The binder covered a surface of Bacillales protoporphyrinogen oxidase made of strands and loops, with an acidic patch on one side, exposed hydrophobic side chains in the middle and a helix bearing basic residues on the other. The structures were predicted, and every effect on binding came from a calculation on the interface rather than from a measurement.

Target: MTITVKTLERCNKETEETLAVETPEFLQQKLAYLKEHQEEFLYAASDDFANLKMDAVVLEFDETFKVYTALFGLRLQKKVSAQLKAYLRDNLKGMLGSSSAMFAGDEGIWEINVALDAMKGFSGEETIQQAYELLLGFVTGMLGEIEGQ

Starting minibinder, 82 residues: MFSSFEYLLELSKDPSLSSYERRLYRKLARVYNEADDQVEYFVEEHAGEGDEEELEREARSFFEPELEEAEEAVREKIEERR

Computed backbone of the complex, before any changes:
Amino acid sequence: MTITVKTLERCNKETEETLAVETPEFLQQKLAYLKEHQEEFLYAASDDFANLKMDAVVLEFDETFKVYTALFGLRLQKKVSAQLKAYLRDNLKGMLGSSSAMFAGDEGIWEINVALDAMKGFSGEETIQQAYELLLGFVTGMLGEIEGQ
Amino acid sequence: MFSSFEYLLELSKDPSLSSYERRLYRKLARVYNEADDQVEYFVEEHAGEGDEEELEREARSFFEPELEEAEEAVREKIEERR
Repeated sequence: MTITVKTLERCNKETEETLAVETPEFLQQKLAYLKEHQEEFLYAASDDFANLKMDAVVLEFDETFKVYTALFGLRLQKKVSAQLKAYLRDNLKGMLGSSSAMFAGDEGIWEINVALDAMKGFSGEETIQQAYELLLGFVTGMLGEIEGQ
Repeated sequence: MFSSFEYLLELSKDPSLSSYERRLYRKLARVYNEADDQVEYFVEEHAGEGDEEELEREARSFFEPELEEAEEAVREKIEERR
């Protein structure tokens, strides 16, 4: 699956201000860019995310746990909590900092945080595009298990 | 030491704090939430094997060192800005 972005922005973690609006060419940058610029996060919007019931994705390097983290909203009902959390447990390496799922009742969405480093197939040498594609595959598998029940 | 996911989540929404402080507290809240989920799973997996409160305490004690480490890292970042 190859991602197409509508929006790709570099943002400052502290102020949340947009530092630059990047072209899709930036997807070819190494994911390690975020490790080298830990004050930044990437904000991305894409129909590929929306097709998987995801909101925009924030991608950043978490300096506390030393992992690349994706943060996004997921539009699933609260009742899938057990299935969602089981998927996270079964499909990520078991370590603290690897995932979080919090339901926001006022918005009717899950706030999801996952470490790319904990996913199967992660090498640390990915481009930003490859990192998003790894995430899309992970969420595709999640929806397949939850909805294919 | 911060005592709970709910307290940290409330701090992450406190308008009297800077956006950076709120972001740090929300990050810490996520870590506590993950630990709470793991504790719940452990207790459910061992249901009927003993006192539920003791099972919960046992599971929580496993995560305490990592939670303390994450909390200290957040406190250091906040203090650097003062």

The binder's second helix made most of the contacts, running from the target's acidic patch around Asp62, past its Phe65 and Leu96, to its Lys85 and Arg89. The third helix lay alongside, while the first reached target Met102.

The first step, K27Y, lowered computed binding. Binder Lys27 had formed a salt bridge with target Asp62 and a hydrogen bond with Thr64. Tyrosine gave up both to lean on target Phe65, apparently a poor exchange beside an acidic patch.

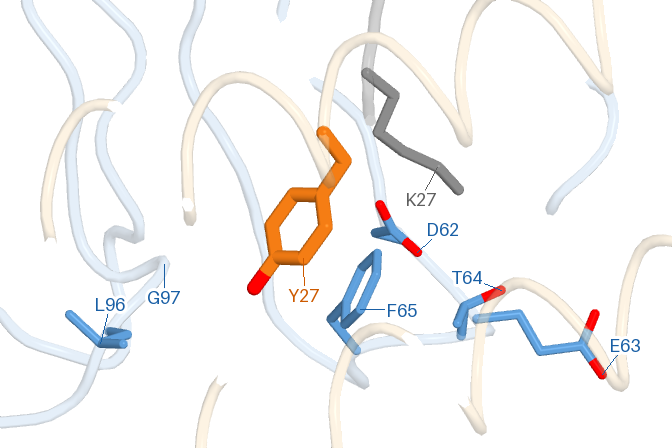
K27Y near target Asp62, Thr64 and Phe65, with the old side chain gray, the new one orange and target residues blue. Each close-up shows one of several predicted models, with close polar atoms joined by dashes; the text counts only contacts that most of the models share.

F62M left computed binding about the same and was not kept. Neither side chain made steady contact with the target from this third-helix position.

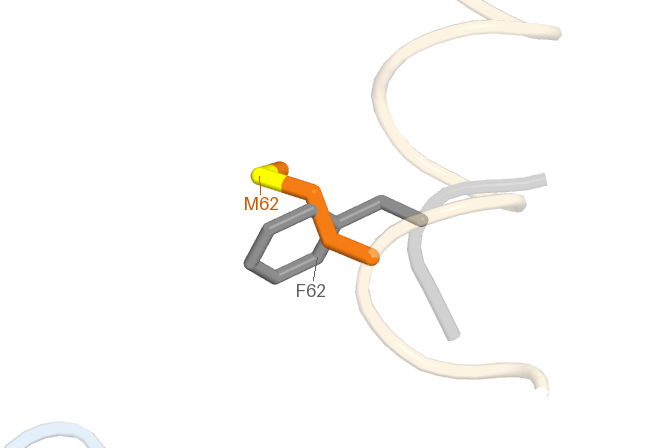
F62M, with no target residue close enough to be drawn.

With E34Q, computed binding went up, giving a new running best. Binder Glu34 had hydrogen-bonded to the target backbone at Gly97, Ser98 and Ser99. Glutamine exchanged the Ser99 bond for one to the Met95 backbone and kept a bond to the Ser98 side chain. An amide both donates and accepts hydrogen bonds, which probably suited a loop offering carbonyls as well as NH groups.

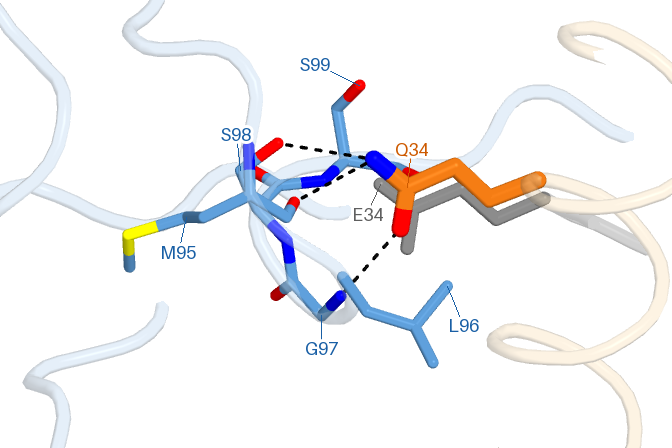
E34Q beside target Met95 through Ser99.

K27Y+N33I sent computed binding far down. Tyrosine again removed the bonds to target Asp62 and Thr64, while isoleucine could not reproduce binder Asn33's hydrogen bonds to target Ser100 and the Ala101 backbone. Both losses may have contributed.

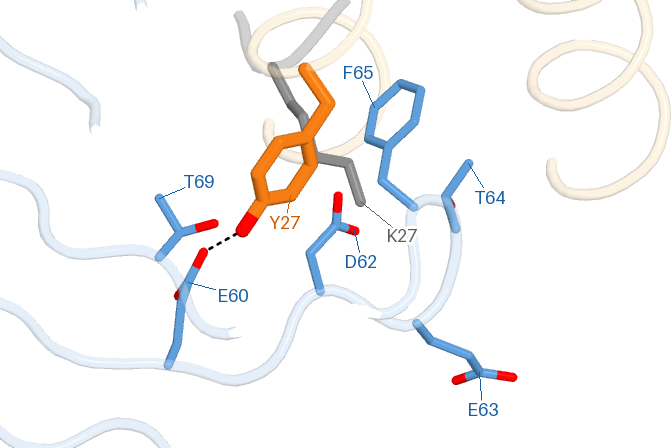
K27Y near target Asp62, Thr64 and Phe65.

Computed binding also fell with N33I+Q34H. The bonds from binder Asn33 disappeared again, and histidine bonded to the target backbone at Met95 and Ser99 but let go of Gly97 and Ser98. The cost could not be divided between the mutations.

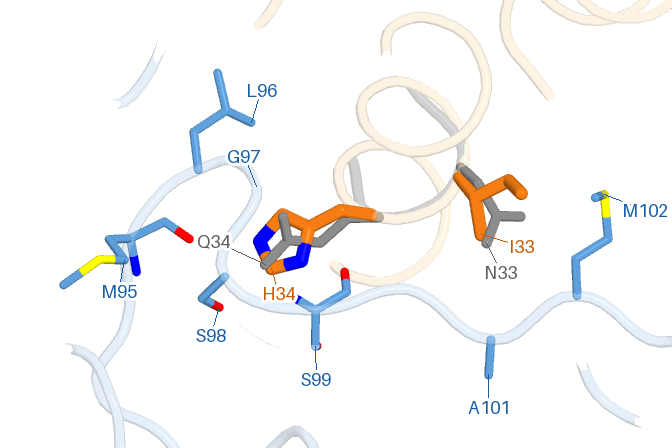
N33I+Q34H beside target Met95 through Ser99, Ala101 and Met102.

L24T+A73I raised computed binding, and both mutations were carried forward. Binder Ala73 had only grazed target Thr64, whereas isoleucine rested against Thr64 and Phe65; binder Thr24 scarcely reached the target. Binder Lys27 also gained contact with target Phe65 and a salt bridge to Glu63. Better filling around Phe65 was a plausible cause, though neither mutation was tested alone.

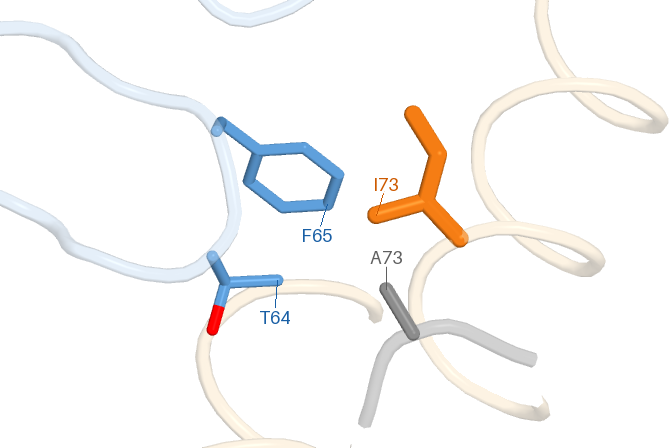
A73I beside target Thr64 and Phe65.

After L67N+A70E, computed binding dropped steeply. Binder Leu67 had covered target Leu96, and binder Ala70 had met target Phe65. The variant could not be placed reliably, so its contacts were unknown, but polar groups probably suited these hydrophobic partners badly.

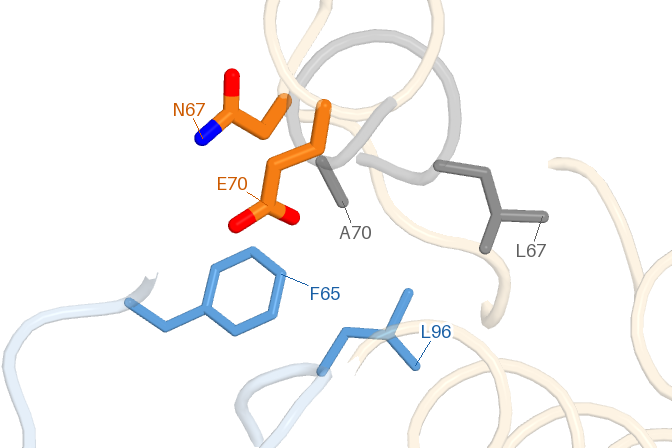
L67N+A70E laid onto the earlier design's pose, near target Phe65 and Leu96.

F5Y+K27E brought a large fall in computed binding. Binder Tyr5 retained the contact with target Met102, but binder Glu27 put a negative charge beside target Glu60 and Asp62 and forfeited the lysine's salt bridges. The charge reversal seemed the likelier cause.

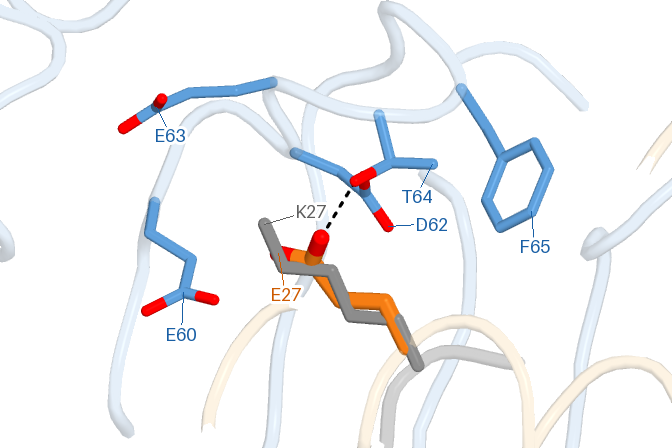
K27E near target Glu60, Asp62 and Glu63.

Computed binding went down with E66Q+A70L. The new side chains still touched target Leu96 and Phe65, respectively, so their own contacts explained little. Elsewhere, binder Lys27 lost target Phe65 and binder Gln34 lost its bond to the target's Ser98 backbone, suggesting some rearrangement.

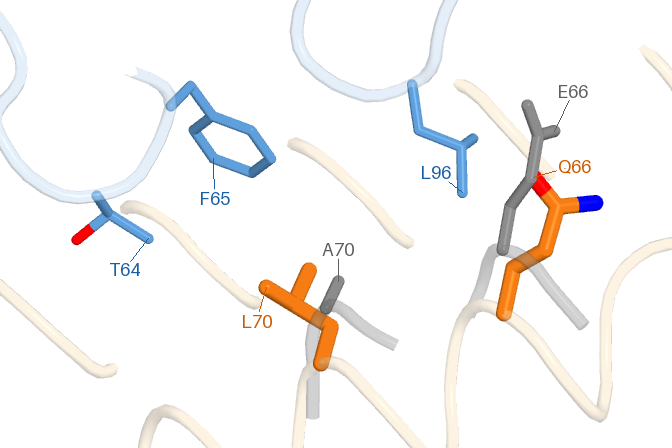
E66Q+A70L near target Thr64, Phe65 and Leu96.

The single mutation K27S reduced computed binding. Serine could hydrogen-bond to target Asp62, but the salt bridges to Asp62 and Glu63 and the bond to Thr64 were gone. Taken with tyrosine and glutamate, this suggested that the site favored lysine's reach and positive charge.

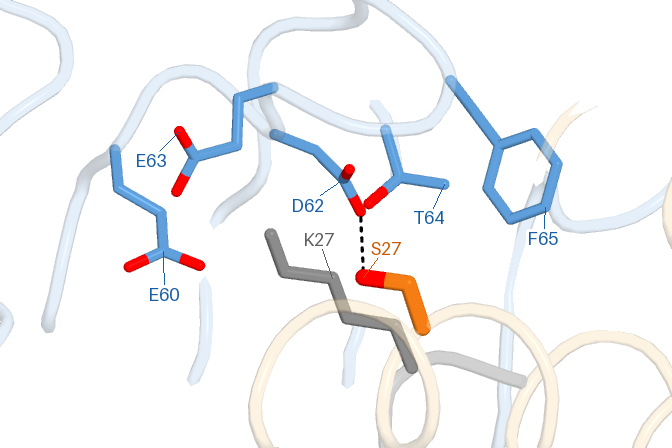
K27S near target Asp62, Glu63 and Thr64.

R30M+K77T took computed binding down. Methionine lay against target Ser100 and Asn113 as binder Arg30 had. Threonine removed a like-charge pairing with target Lys66 but hardly reached Thr64, and binder Val74 lost target Phe65. Looser packing or the loss of arginine's polar tip could have been responsible.

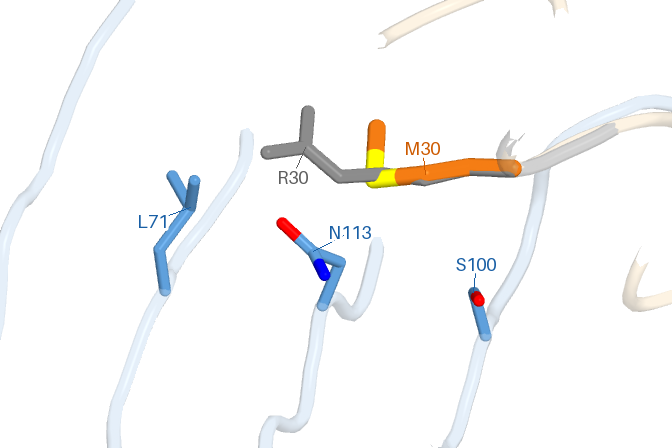
R30M near target Leu71, Ser100 and Asn113.

Computed binding rose with Q38L+F63L, which became the running best. Binder Leu38 lay against target Arg89 as glutamine had, while binder Leu63 made less contact with target Leu96 than phenylalanine had. Leucine may have suited the arginine's aliphatic stem, but the contacts did not clearly explain the gain.

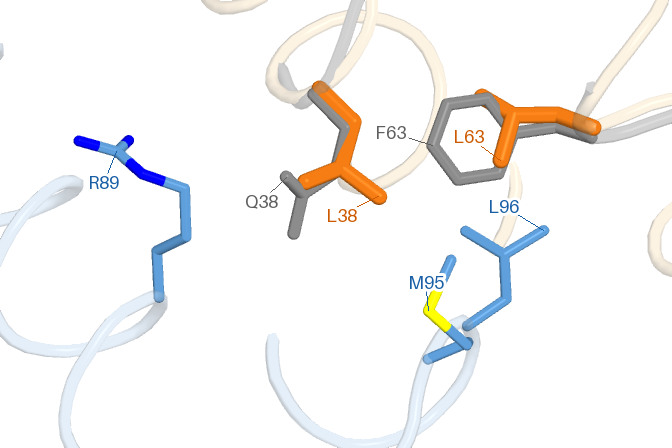
Q38L+F63L near target Arg89, Met95 and Leu96.

R23L+A35P cut computed binding sharply, and no dependable placement emerged. Binder Arg23 had rested on target Lys13, and binder Ala35 on target Leu96. Proline lacks the backbone NH that a helix relies on and may have distorted the main binding helix, although losing the arginine could also have mattered.

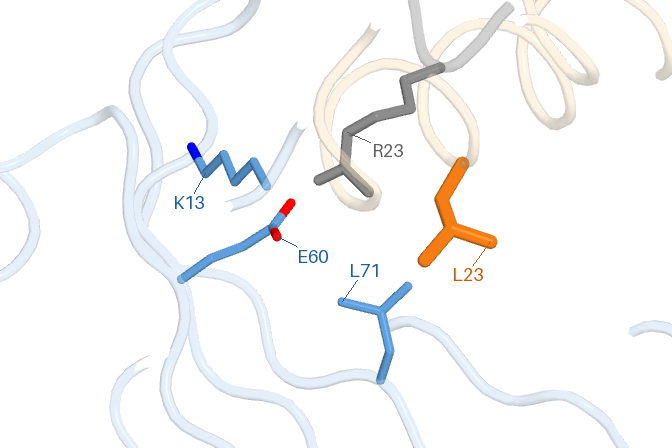
R23L laid onto the earlier design's pose, near target Lys13, Glu60 and Leu71.

S19T made no appreciable difference to computed binding and was left behind. Binder Ser19's hydrogen bond to the backbone of target Glu14 gave way to simple contact with that residue, apparently an even trade.

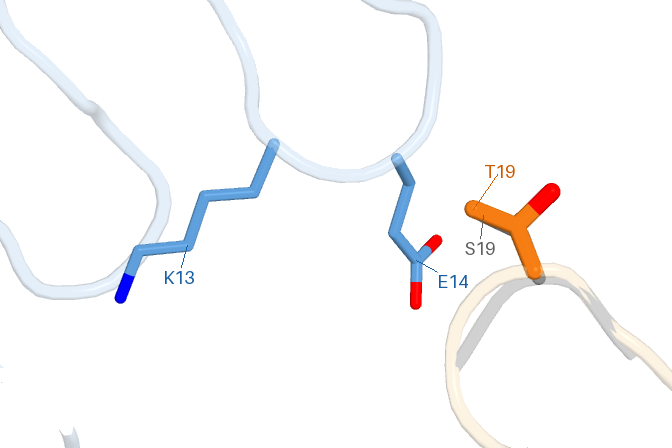
S19T beside target Lys13 and Glu14.

With S19T+F42Y, computed binding again held level, and the running best stayed. Threonine repeated its exchange at target Glu14, and neither aromatic ring at binder position 42 engaged the target steadily.

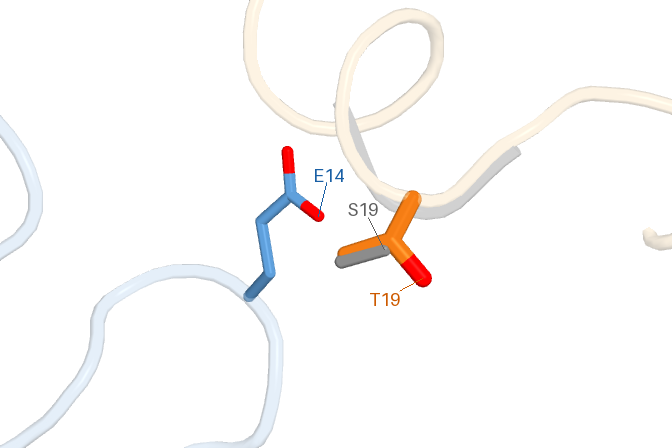
S19T beside target Glu14.

Y41K lowered computed binding. Binder Tyr41 had lain against target Arg89, a common pairing of aromatic ring and cation. Lysine kept contact but brought two positive charges together, which probably accounted for the decline.

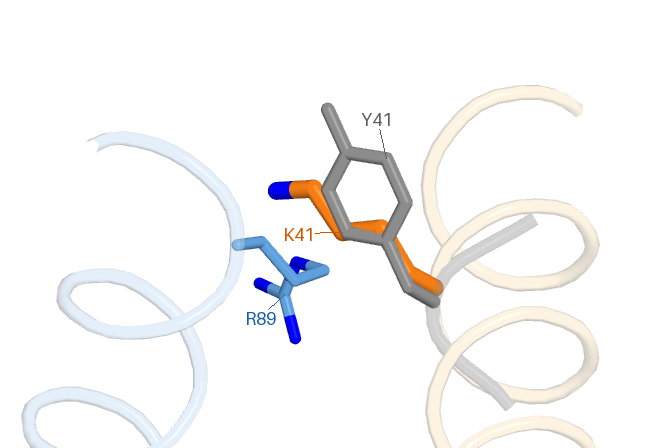
Y41K beside target Arg89.

Computed binding was essentially unchanged by S19T+A70F, so the pair was not adopted. Threonine behaved as before, while binder Phe70 reached beyond target Phe65 to Leu96 and Gly97. Binder Asn33 lost its hydrogen bond to target Ser100, perhaps offsetting the added contact.

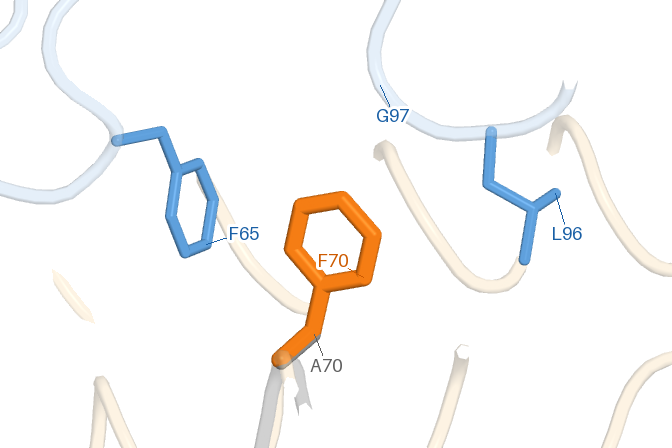
A70F near target Phe65, Leu96 and Gly97.

L63Y+I73Y drove computed binding far down. Binder Tyr63 restored contact with target Leu96, but binder Tyr73 touched only target Thr64. Target Phe65 thus lost its partner at binder position 73, and it lost binder Val74 too. The larger ring may have fitted poorly where isoleucine had sat.

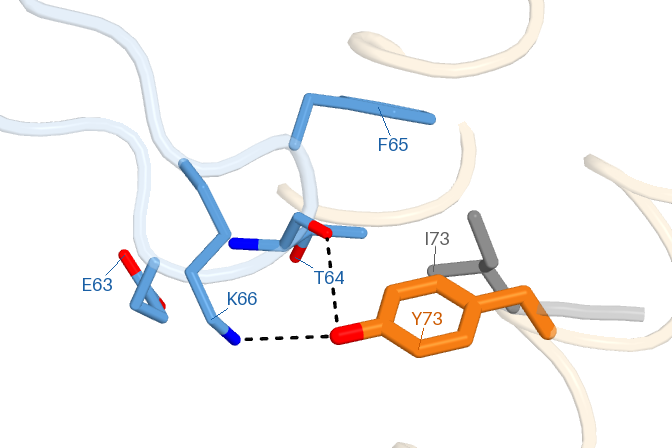
I73Y near target Glu63 through Lys66.

With Q34Y+R81H, computed binding declined. Tyrosine lay against target Leu96 and Gly97 without any of glutamine's hydrogen bonds, and histidine gave up binder Arg81's salt bridge to target Glu14. Binder Arg23 formed a bridge there instead, apparently without making up the loss.

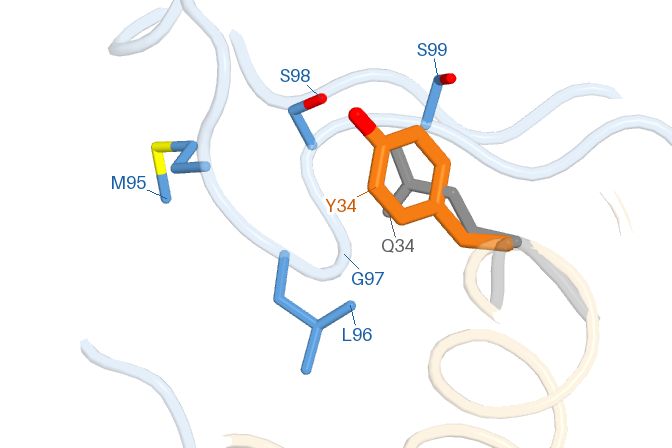
Q34Y beside target Met95 through Ser99.

The best design overall carried L24T+E34Q+Q38L+F63L+A73I. Its computed binding was far above that of the start, and its interface was predicted with confidence.

Final sequence: MFSSFEYLLELSKDPSLSSYERRTYRKLARVYNQADDLVEYFVEEHAGEGDEEELEREARSFLEPELEEAEEIVREKIEERR

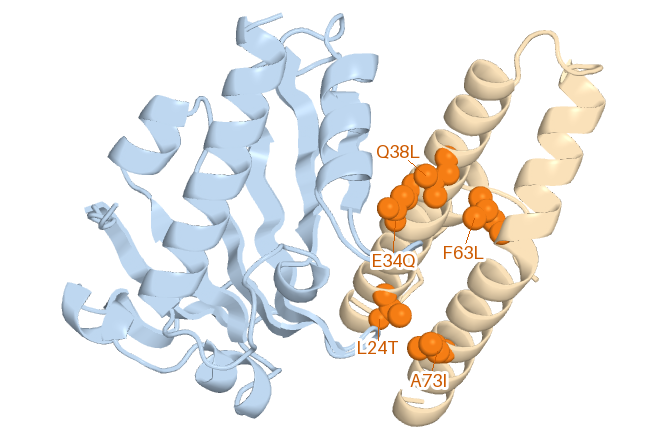
The whole final complex, with the target pale blue, the binder pale orange and side chains that differ from the start as orange spheres.

The predictions favored an unbroken second helix with well-matched polar anchors: binder Lys27 facing target Asp62 and Thr64, binder Asn33 bonding to target Ser100 and Ala101, and binder Gln34 offering a neutral amide to the target loop at Gly97 and Ser98. Beside target Arg89, they favored uncharged side chains, binder Leu38 and Tyr41. On the third helix, they favored hydrophobic cover for target Phe65 and Leu96, supplied by binder Leu67, Ala70, Ile73 and Val74, with no evident reward for further bulk.

Single mutations supported the preferences at binder positions 27, 34 and 41, while the others rested on pairs. The changes to avoid, by these predictions, were like charges near the acidic patch or target Arg89, polar groups over the hydrophobic middle, bulky replacements for the hydrogen-bonding anchors, and proline within the binding helix.